Researcher: The target is elongation factor 1-beta from Thermoplasma: MADVLVSFKLLPSDSDVDTSVMESEVKEKLNGVCKINNIEEKDIGFGLKYIHLEVIVEDKEGEVDRIEKVLSMVKGVGEINTENVSLI

The starting design is an 89-residue minibinder: QSAAEAARRRRFLRLFFRFWNQLRRLAAAGEPVDEGARRLLREIIELIADDEELRRNFRYLLRFFVESARRSRRRYLAYLRRRRRRRQQ

Predicted starting complex, target first:
Amino acid sequence: MADVLVSFKLLPSDSDVDTSVMESEVKEKLNGVCKINNIEEKDIGFGLKYIHLEVIVEDKEGEVDRIEKVLSMVKGVGEINTENVSLI
Amino acid sequence: QSAAEAARRRRFLRLFFRFWNQLRRLAAAGEPVDEGARRLLREIIELIADDEELRRNFRYLLRFFVESARRSRRRYLAYLRRRRRRRQQ
């Protein structure tokens, strides 16, 4: 069974979201759900930031959707964009 | 710099996110752009009409969010197609 590295871009839901707080909540929500390979803040510009998140999950049906659902429950997360999906 | 300038930038960003979030809701529902989205766009245009920097900011933000969403859909669909092929082997 191969694993998959999934990279997400987590955009804030509004202009006032504190992305450092959002990052902490992402780490908490994913604890025990999947392995986090990397997580960091990145600039959009104009004082806005997004979260770059890399997770490792099994390459099976529904796994990416399951992670997206968990991420959607984090306060301040707006759009969840998949940047890359690679077998590892 | 000035309090008025800072308030203008804050209002611009708030309107931008309201506009983008409305577009996302409509797209997810398979619905065309509605009057609510058009009203938000008009408010943004009126706010930034005499501010070249904010007009550049709006164009940049819109491009950034649109391109991010487009790449996301393409990459996920490509993964699903590759996975389906492997399952058939």

How does it sit?

Modeller: Binder helix 3 runs along the target's strands, from the loop carrying Phe46 to the loop carrying Asp59. From helix 1, binder Phe17 rests on target residues 12 to 15, and binder Trp20 hydrogen-bonds to target Glu79. All structures and outcomes here are computed, not measured.

Researcher: The first step changes binder Phe65 to Leu, in helix 3. The ring lies against target Leu11 and Ile44. Is this predicted to be deleterious?

Modeller: Yes, severely, so the starting design remains the parent sequence. Leucine reaches Leu11 but loses Ile44, and is probably too small to span this hydrophobic patch.

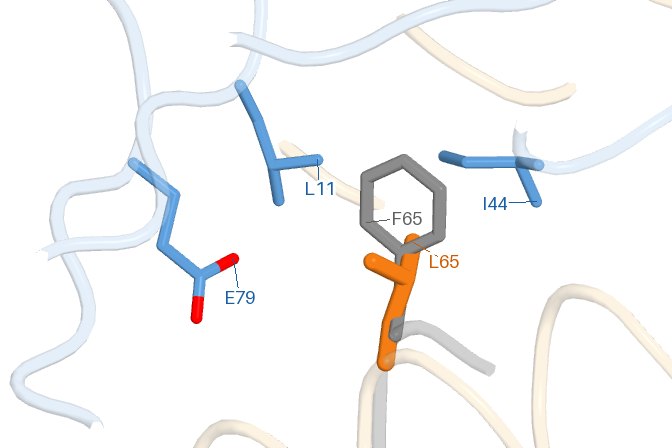
Phe65 to Leu near target Leu11 and Ile44, with the old side chain gray, the new one orange and target residues blue. In every panel, a dashed line is a polar contact in that particular model; some don't hold up in repeat predictions, and the text doesn't count them.

Researcher: Binder Tyr79, farther along helix 3, hydrogen-bonds to target Asp59 and touches Val85. Does Tyr79 to Phe raise, lower or preserve predicted binding?

Modeller: It lowers it sharply and is discarded. The ring keeps Val85 but loses Asp59, suggesting that the hydroxyl anchors the helix to that loop.

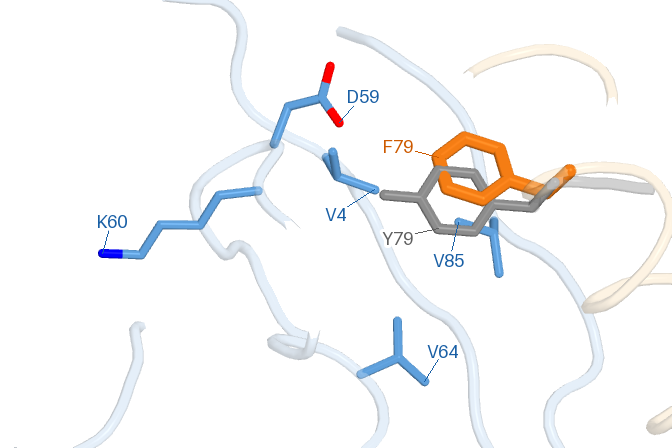
Tyr79 to Phe, with target Asp59, Lys60, Val64 and Val85.

Researcher: In helix 3, Asn57 touches target Phe46, while Arg83 forms a salt bridge with target Asp59 and contacts Lys60 and Glu61. Are Asn57 to Glu and Arg83 to Leu together a predicted gain in affinity?

Modeller: Yes, and both enter the parent sequence. Glu57 still touches Phe46, Leu83 lies against all three loop residues, and binder Arg84 now pairs with target Glu61. Closer fit to the loop may help, but neither change can be credited alone.

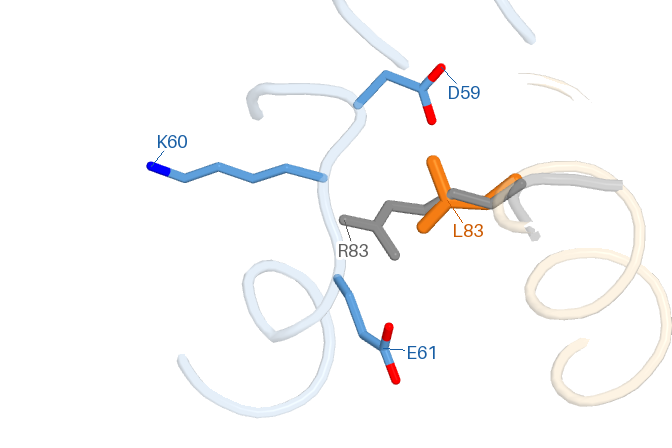
Arg83 to Leu beside target Asp59, Lys60 and Glu61.

Researcher: Binder Tyr60 contacts target Phe46 and bonds to the Ile44 backbone. Binder Ser72 touches target Asn81 and bonds to the Thr82 backbone. Which way do Tyr60 to Pro and Ser72 to Val push predicted binding?

Modeller: Steeply downward, and both are dropped. No reliable bound arrangement emerges. Proline may distort helix 3, and valine has no side-chain hydrogen-bond donor, so either could be responsible.

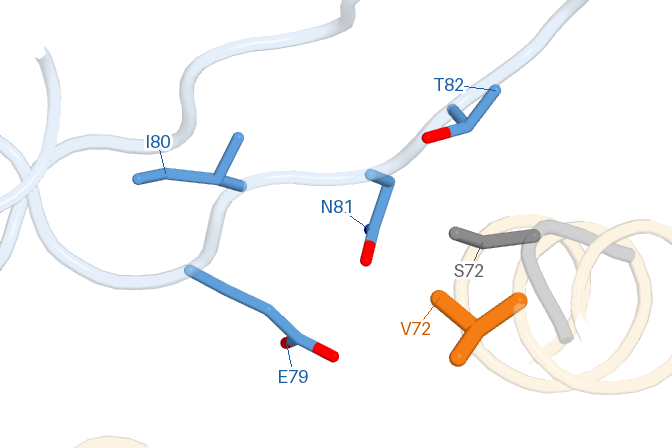
Ser72 to Val, with the variant laid onto the earlier pose near target Asn81 and Thr82.

Researcher: Arg75 in helix 3 lies against target Glu83 and bonds to its backbone. Is Arg75 to Val deleterious in the predictions?

Modeller: No, it is advantageous and joins the parent sequence. Valine contacts target Thr82, Glu83 and Asn84, while binder Arg71 takes over the backbone bond. A compact side chain seems to fit this strand well. Binder Tyr79 now bonds to the target's Lys60 backbone instead of Asp59.

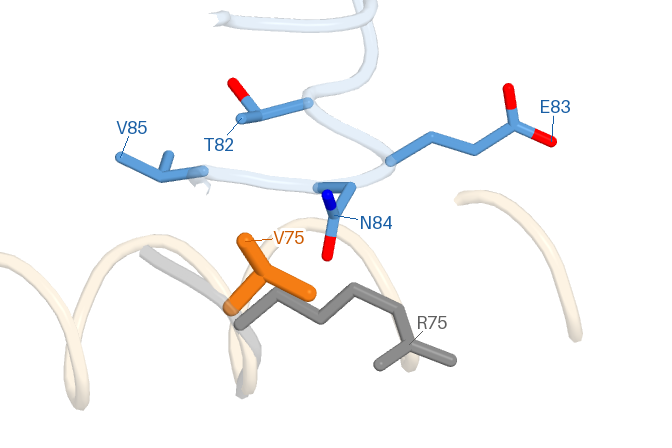
Arg75 to Val against target Thr82, Glu83 and Asn84.

Researcher: Arg9 in helix 1 touches target Phe46 and bonds to its backbone, while binder Leu80 has no lasting target contact. What do Arg9 to Leu and Leu80 to Arg do to predicted binding?

Modeller: They preserve it, and the parent sequence stands. Leu9 only grazes Phe46 and Arg80 finds no partner. Binder Leu13 gains contact with target Leu48, perhaps offsetting the losses.

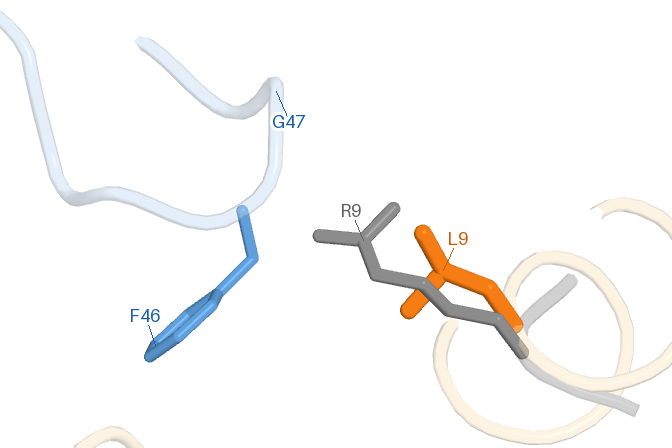
Arg9 to Leu near target Phe46 and Gly47.

Researcher: Binder Val75 covers target residues 82 to 84, and binder Tyr79 touches target Val64 and Val85 besides bonding to Lys60. Do Val75 to Ala and Tyr79 to Phe improve predicted affinity?

Modeller: No, they reduce it and are discarded. Alanine reaches only Thr82, and phenylalanine keeps both valines but loses the bond. Removing that hydroxyl was costly before, so alanine's share is uncertain.

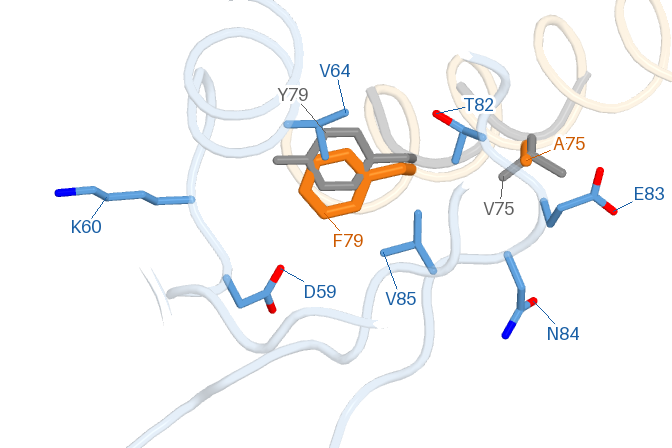
Val75 to Ala and Tyr79 to Phe, with target Lys60, Val64 and Thr82 to Val85.

Researcher: Binder Leu83 rests on target Asp59, Lys60 and Glu61. In which direction does Leu83 to Arg push computed binding?

Modeller: It stays put, so leucine remains. Arginine covers the same residues, and binder Tyr79 switches back to target Asp59. Leucine is apparently not essential in this background.

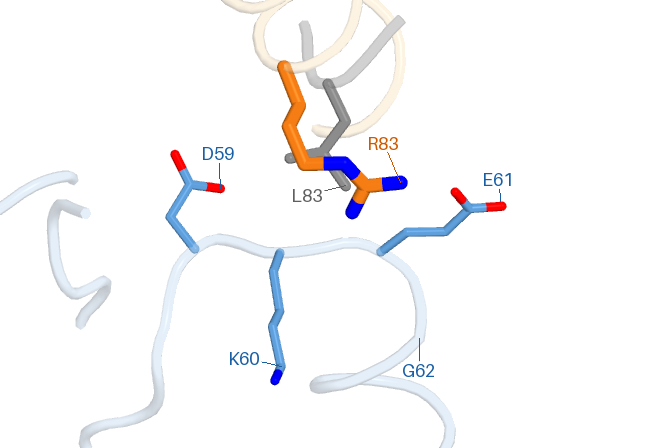
Leu83 to Arg beside target residues Asp59 to Gly62.

Researcher: Leu61 in helix 3 sits against target Phe46 and Leu48. Is Leu61 to Met expected to harm binding?

Modeller: No, it is neutral and not adopted. Methionine keeps both contacts, probably because it is similarly sized and hydrophobic.

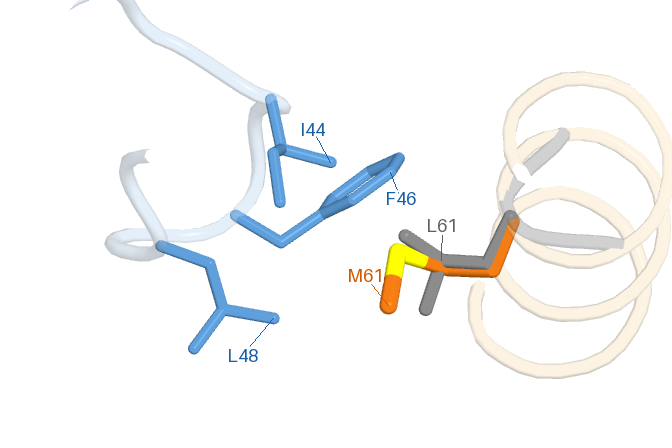
Leu61 to Met, with target Ile44, Phe46 and Leu48.

Researcher: Arg87, near the binder's end, forms a salt bridge with target Glu61. Does Arg87 to Met raise, lower or preserve predicted binding?

Modeller: It preserves it, and the parent sequence stays. Methionine makes no lasting contact, but binder Arg84 pairs with Glu61, which may compensate.

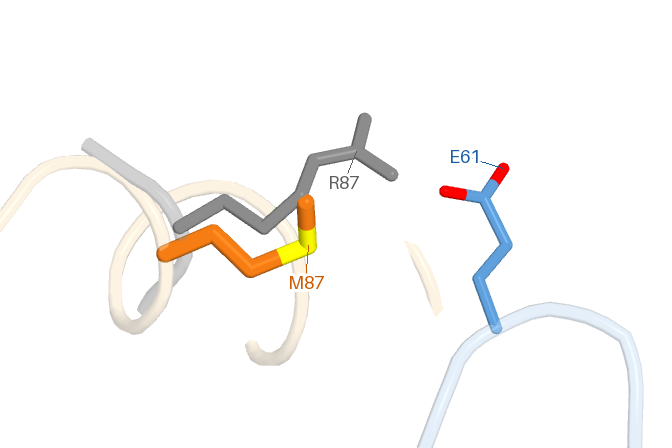
Arg87 to Met near target Glu61.

Researcher: Binder Arg9 and Glu57 both touch target Phe46, the arginine also bonding to its backbone. Do Arg9 to Phe and Glu57 to Gln bring a predicted gain?

Modeller: No, modelled affinity is essentially unchanged, and neither is kept. Both still touch Phe46, and binder Leu13 settles against target Ser15 and Leu48. Neither the backbone bond nor the negative charge appears necessary.

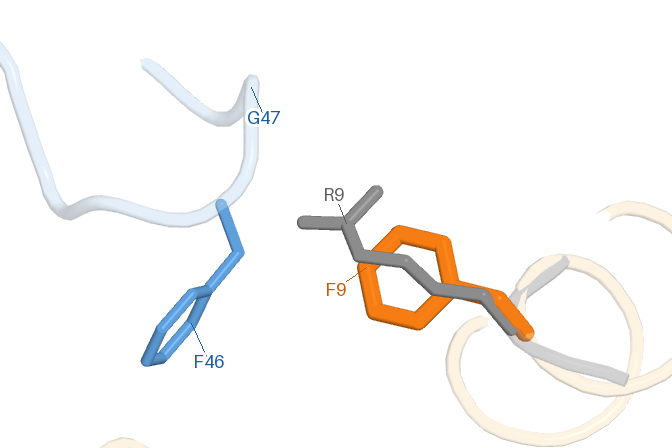
Arg9 to Phe near target Phe46 and Gly47.

Researcher: Arg14 in helix 1 just brushes target Ser15. Where does Arg14 to Lys move predicted binding?

Modeller: Nowhere much, so arginine stays. Lysine forms salt bridges with target Asp14 and Asp16, but water may compete with such pairs at the interface's edge.

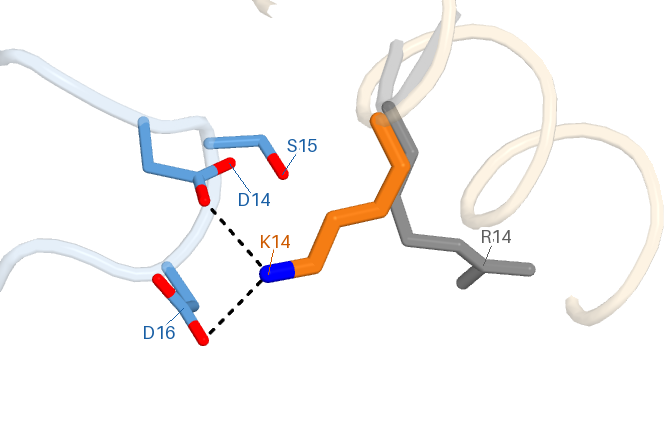
Arg14 to Lys, with target Asp14, Ser15 and Asp16.

Researcher: Leu47 in helix 2 has no regular target contact, and binder Ser72 meets target Asn81 and Thr82. Are Leu47 to Val and Ser72 to Asn predicted to be deleterious?

Modeller: No, they are neutral and not carried forward. Val47 remains out of contact. Asn72 keeps the bond to the Thr82 backbone, suggesting that another small donor can serve here.

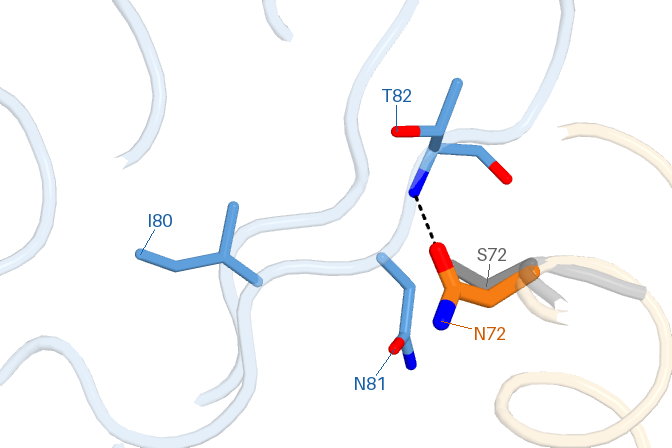
Ser72 to Asn beside target Ile80, Asn81 and Thr82.

Researcher: In helix 3, Ala69 grazes target Glu79 and Asn81, while Arg82 pairs with target Asp59 and touches Leu87. How do Ala69 to Asp and Arg82 to Pro affect predicted binding?

Modeller: They lower it greatly and are dropped. Asp69 approaches the like-charged Glu79, Pro82 loses contact, and the binder shifts, breaking its bonds to target Asn81 and Glu83. Repulsion, a lost salt bridge and helix distortion are all plausible causes.

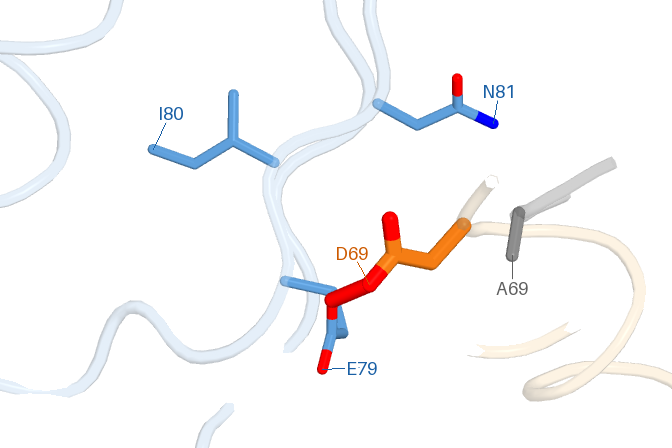
Ala69 to Asp near target Glu79, Ile80 and Asn81.

Researcher: Binder Arg86 holds target Asp59 through a salt bridge and a backbone bond. Is Arg86 to Asp a predicted gain-of-affinity change?

Modeller: No, computed affinity barely moves, and arginine stays. Aspartate sits near the like-charged Asp59, while binder Arg71 gains a salt bridge with target Glu83. The helix end may be mobile enough to tolerate the repulsion.

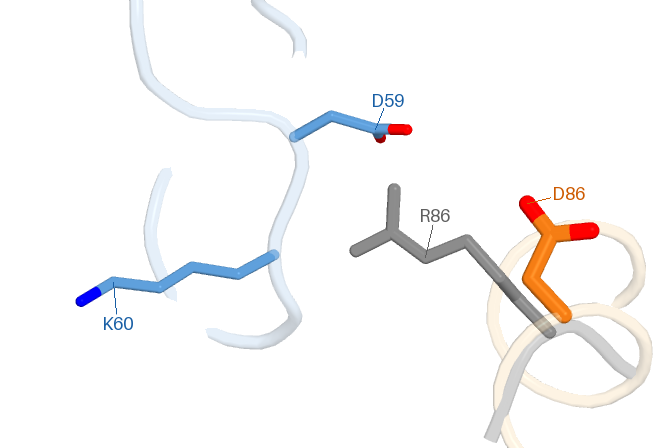
Arg86 to Asp near target Asp59 and Lys60.

Researcher: Leu13 in helix 1 lightly touches target Ser15, Phe46 and Leu48. Which way does Leu13 to Ile push predicted binding?

Modeller: Neither way, so it is not kept. Isoleucine sits more firmly on Ser15 and Leu48, but the similar side chain seems to add little.

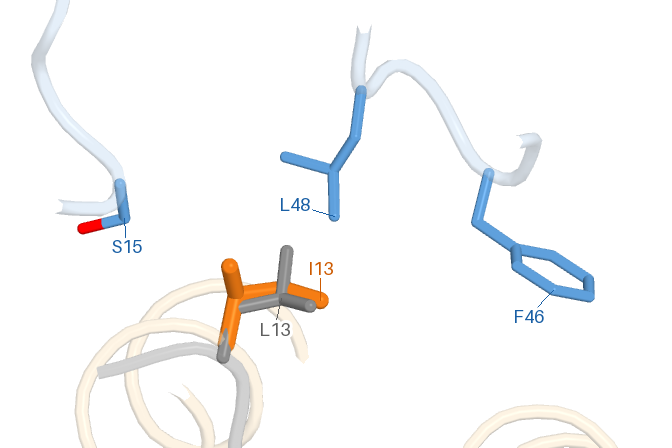
Leu13 to Ile, with target Ser15, Phe46 and Leu48.

Researcher: Binder Leu61 contacts target Phe46 and Leu48, and binder Leu83 covers target residues 59 to 61. Are Leu61 to Trp and Leu83 to Tyr expected to be deleterious?

Modeller: Yes, and both are discarded. Trp61 also reaches target Ile44, and Tyr83 bonds to target Asp59 and the Lys60 backbone. However, binder Phe65 loses Ile44, as leucine at that position did. Tryptophan may crowd it out, though tyrosine's effect cannot be separated.

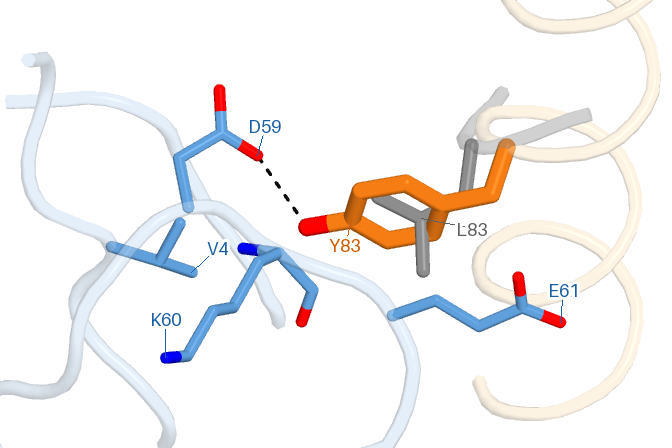
Leu83 to Tyr beside target Asp59, Lys60 and Glu61.

Researcher: With binder Arg86 still holding target Asp59, does Arg86 to Pro raise, lower or preserve predicted binding?

Modeller: It preserves it, and the parent sequence stands. Proline makes no lasting contact, and binder Arg84 replaces Arg87 as the partner of target Glu61. Disruption so near the chain's end probably matters little.

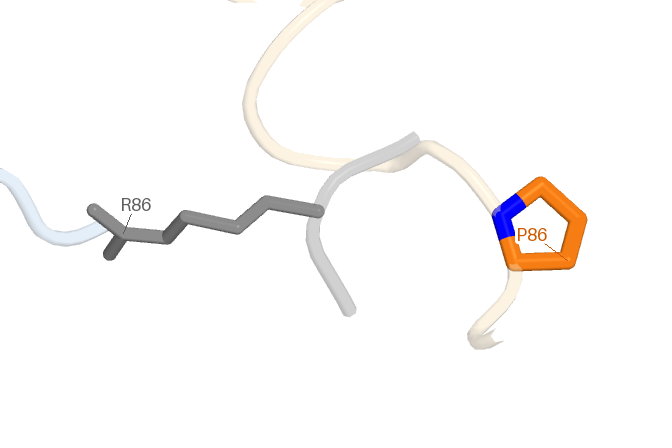
Arg86 to Pro, with the old binder laid onto the new pose and no target residue close enough to draw.

Researcher: Which design is best overall?

Modeller: The one carrying Asn57 to Glu, Arg75 to Val and Arg83 to Leu. It has a confidently modelled interface and is predicted to bind far better than the start: QSAAEAARRRRFLRLFFRFWNQLRRLAAAGEPVDEGARRLLREIIELIADDEELRREFRYLLRFFVESARRSRRVYLAYLRRLRRRRQQ

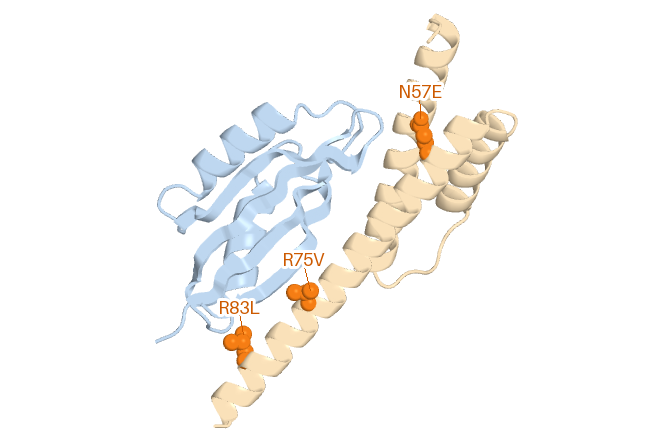
The final complex, target pale blue and binder pale orange, with side chains that differ from the start as orange spheres.

Researcher: What does this target want from a binder?

Modeller: The predictions favor a continuous helix along its strands, with Phe65 spanning target Leu11 and Ile44, compact Val75 against target residues 82 to 84, and Tyr79 offering its hydroxyl to the target's Asp59 loop. Binder position 61 accepts leucine or methionine, and position 72 a small hydrogen-bond donor. Binder Phe17, Trp20, Phe64 and Tyr76 also line the interface, though their importance is untested. Binder positions 9, 13, 14, 86 and 87 appear tolerant, and extra contacts there bring no predicted gain.

The clearest things to avoid are shrinking Phe65 and removing the Tyr79 hydroxyl. On the weaker evidence of paired changes, the predictions also disfavor proline within the contacting stretch of helix 3, an acid facing target Glu79, and bulky rings at binder positions 61 and 83.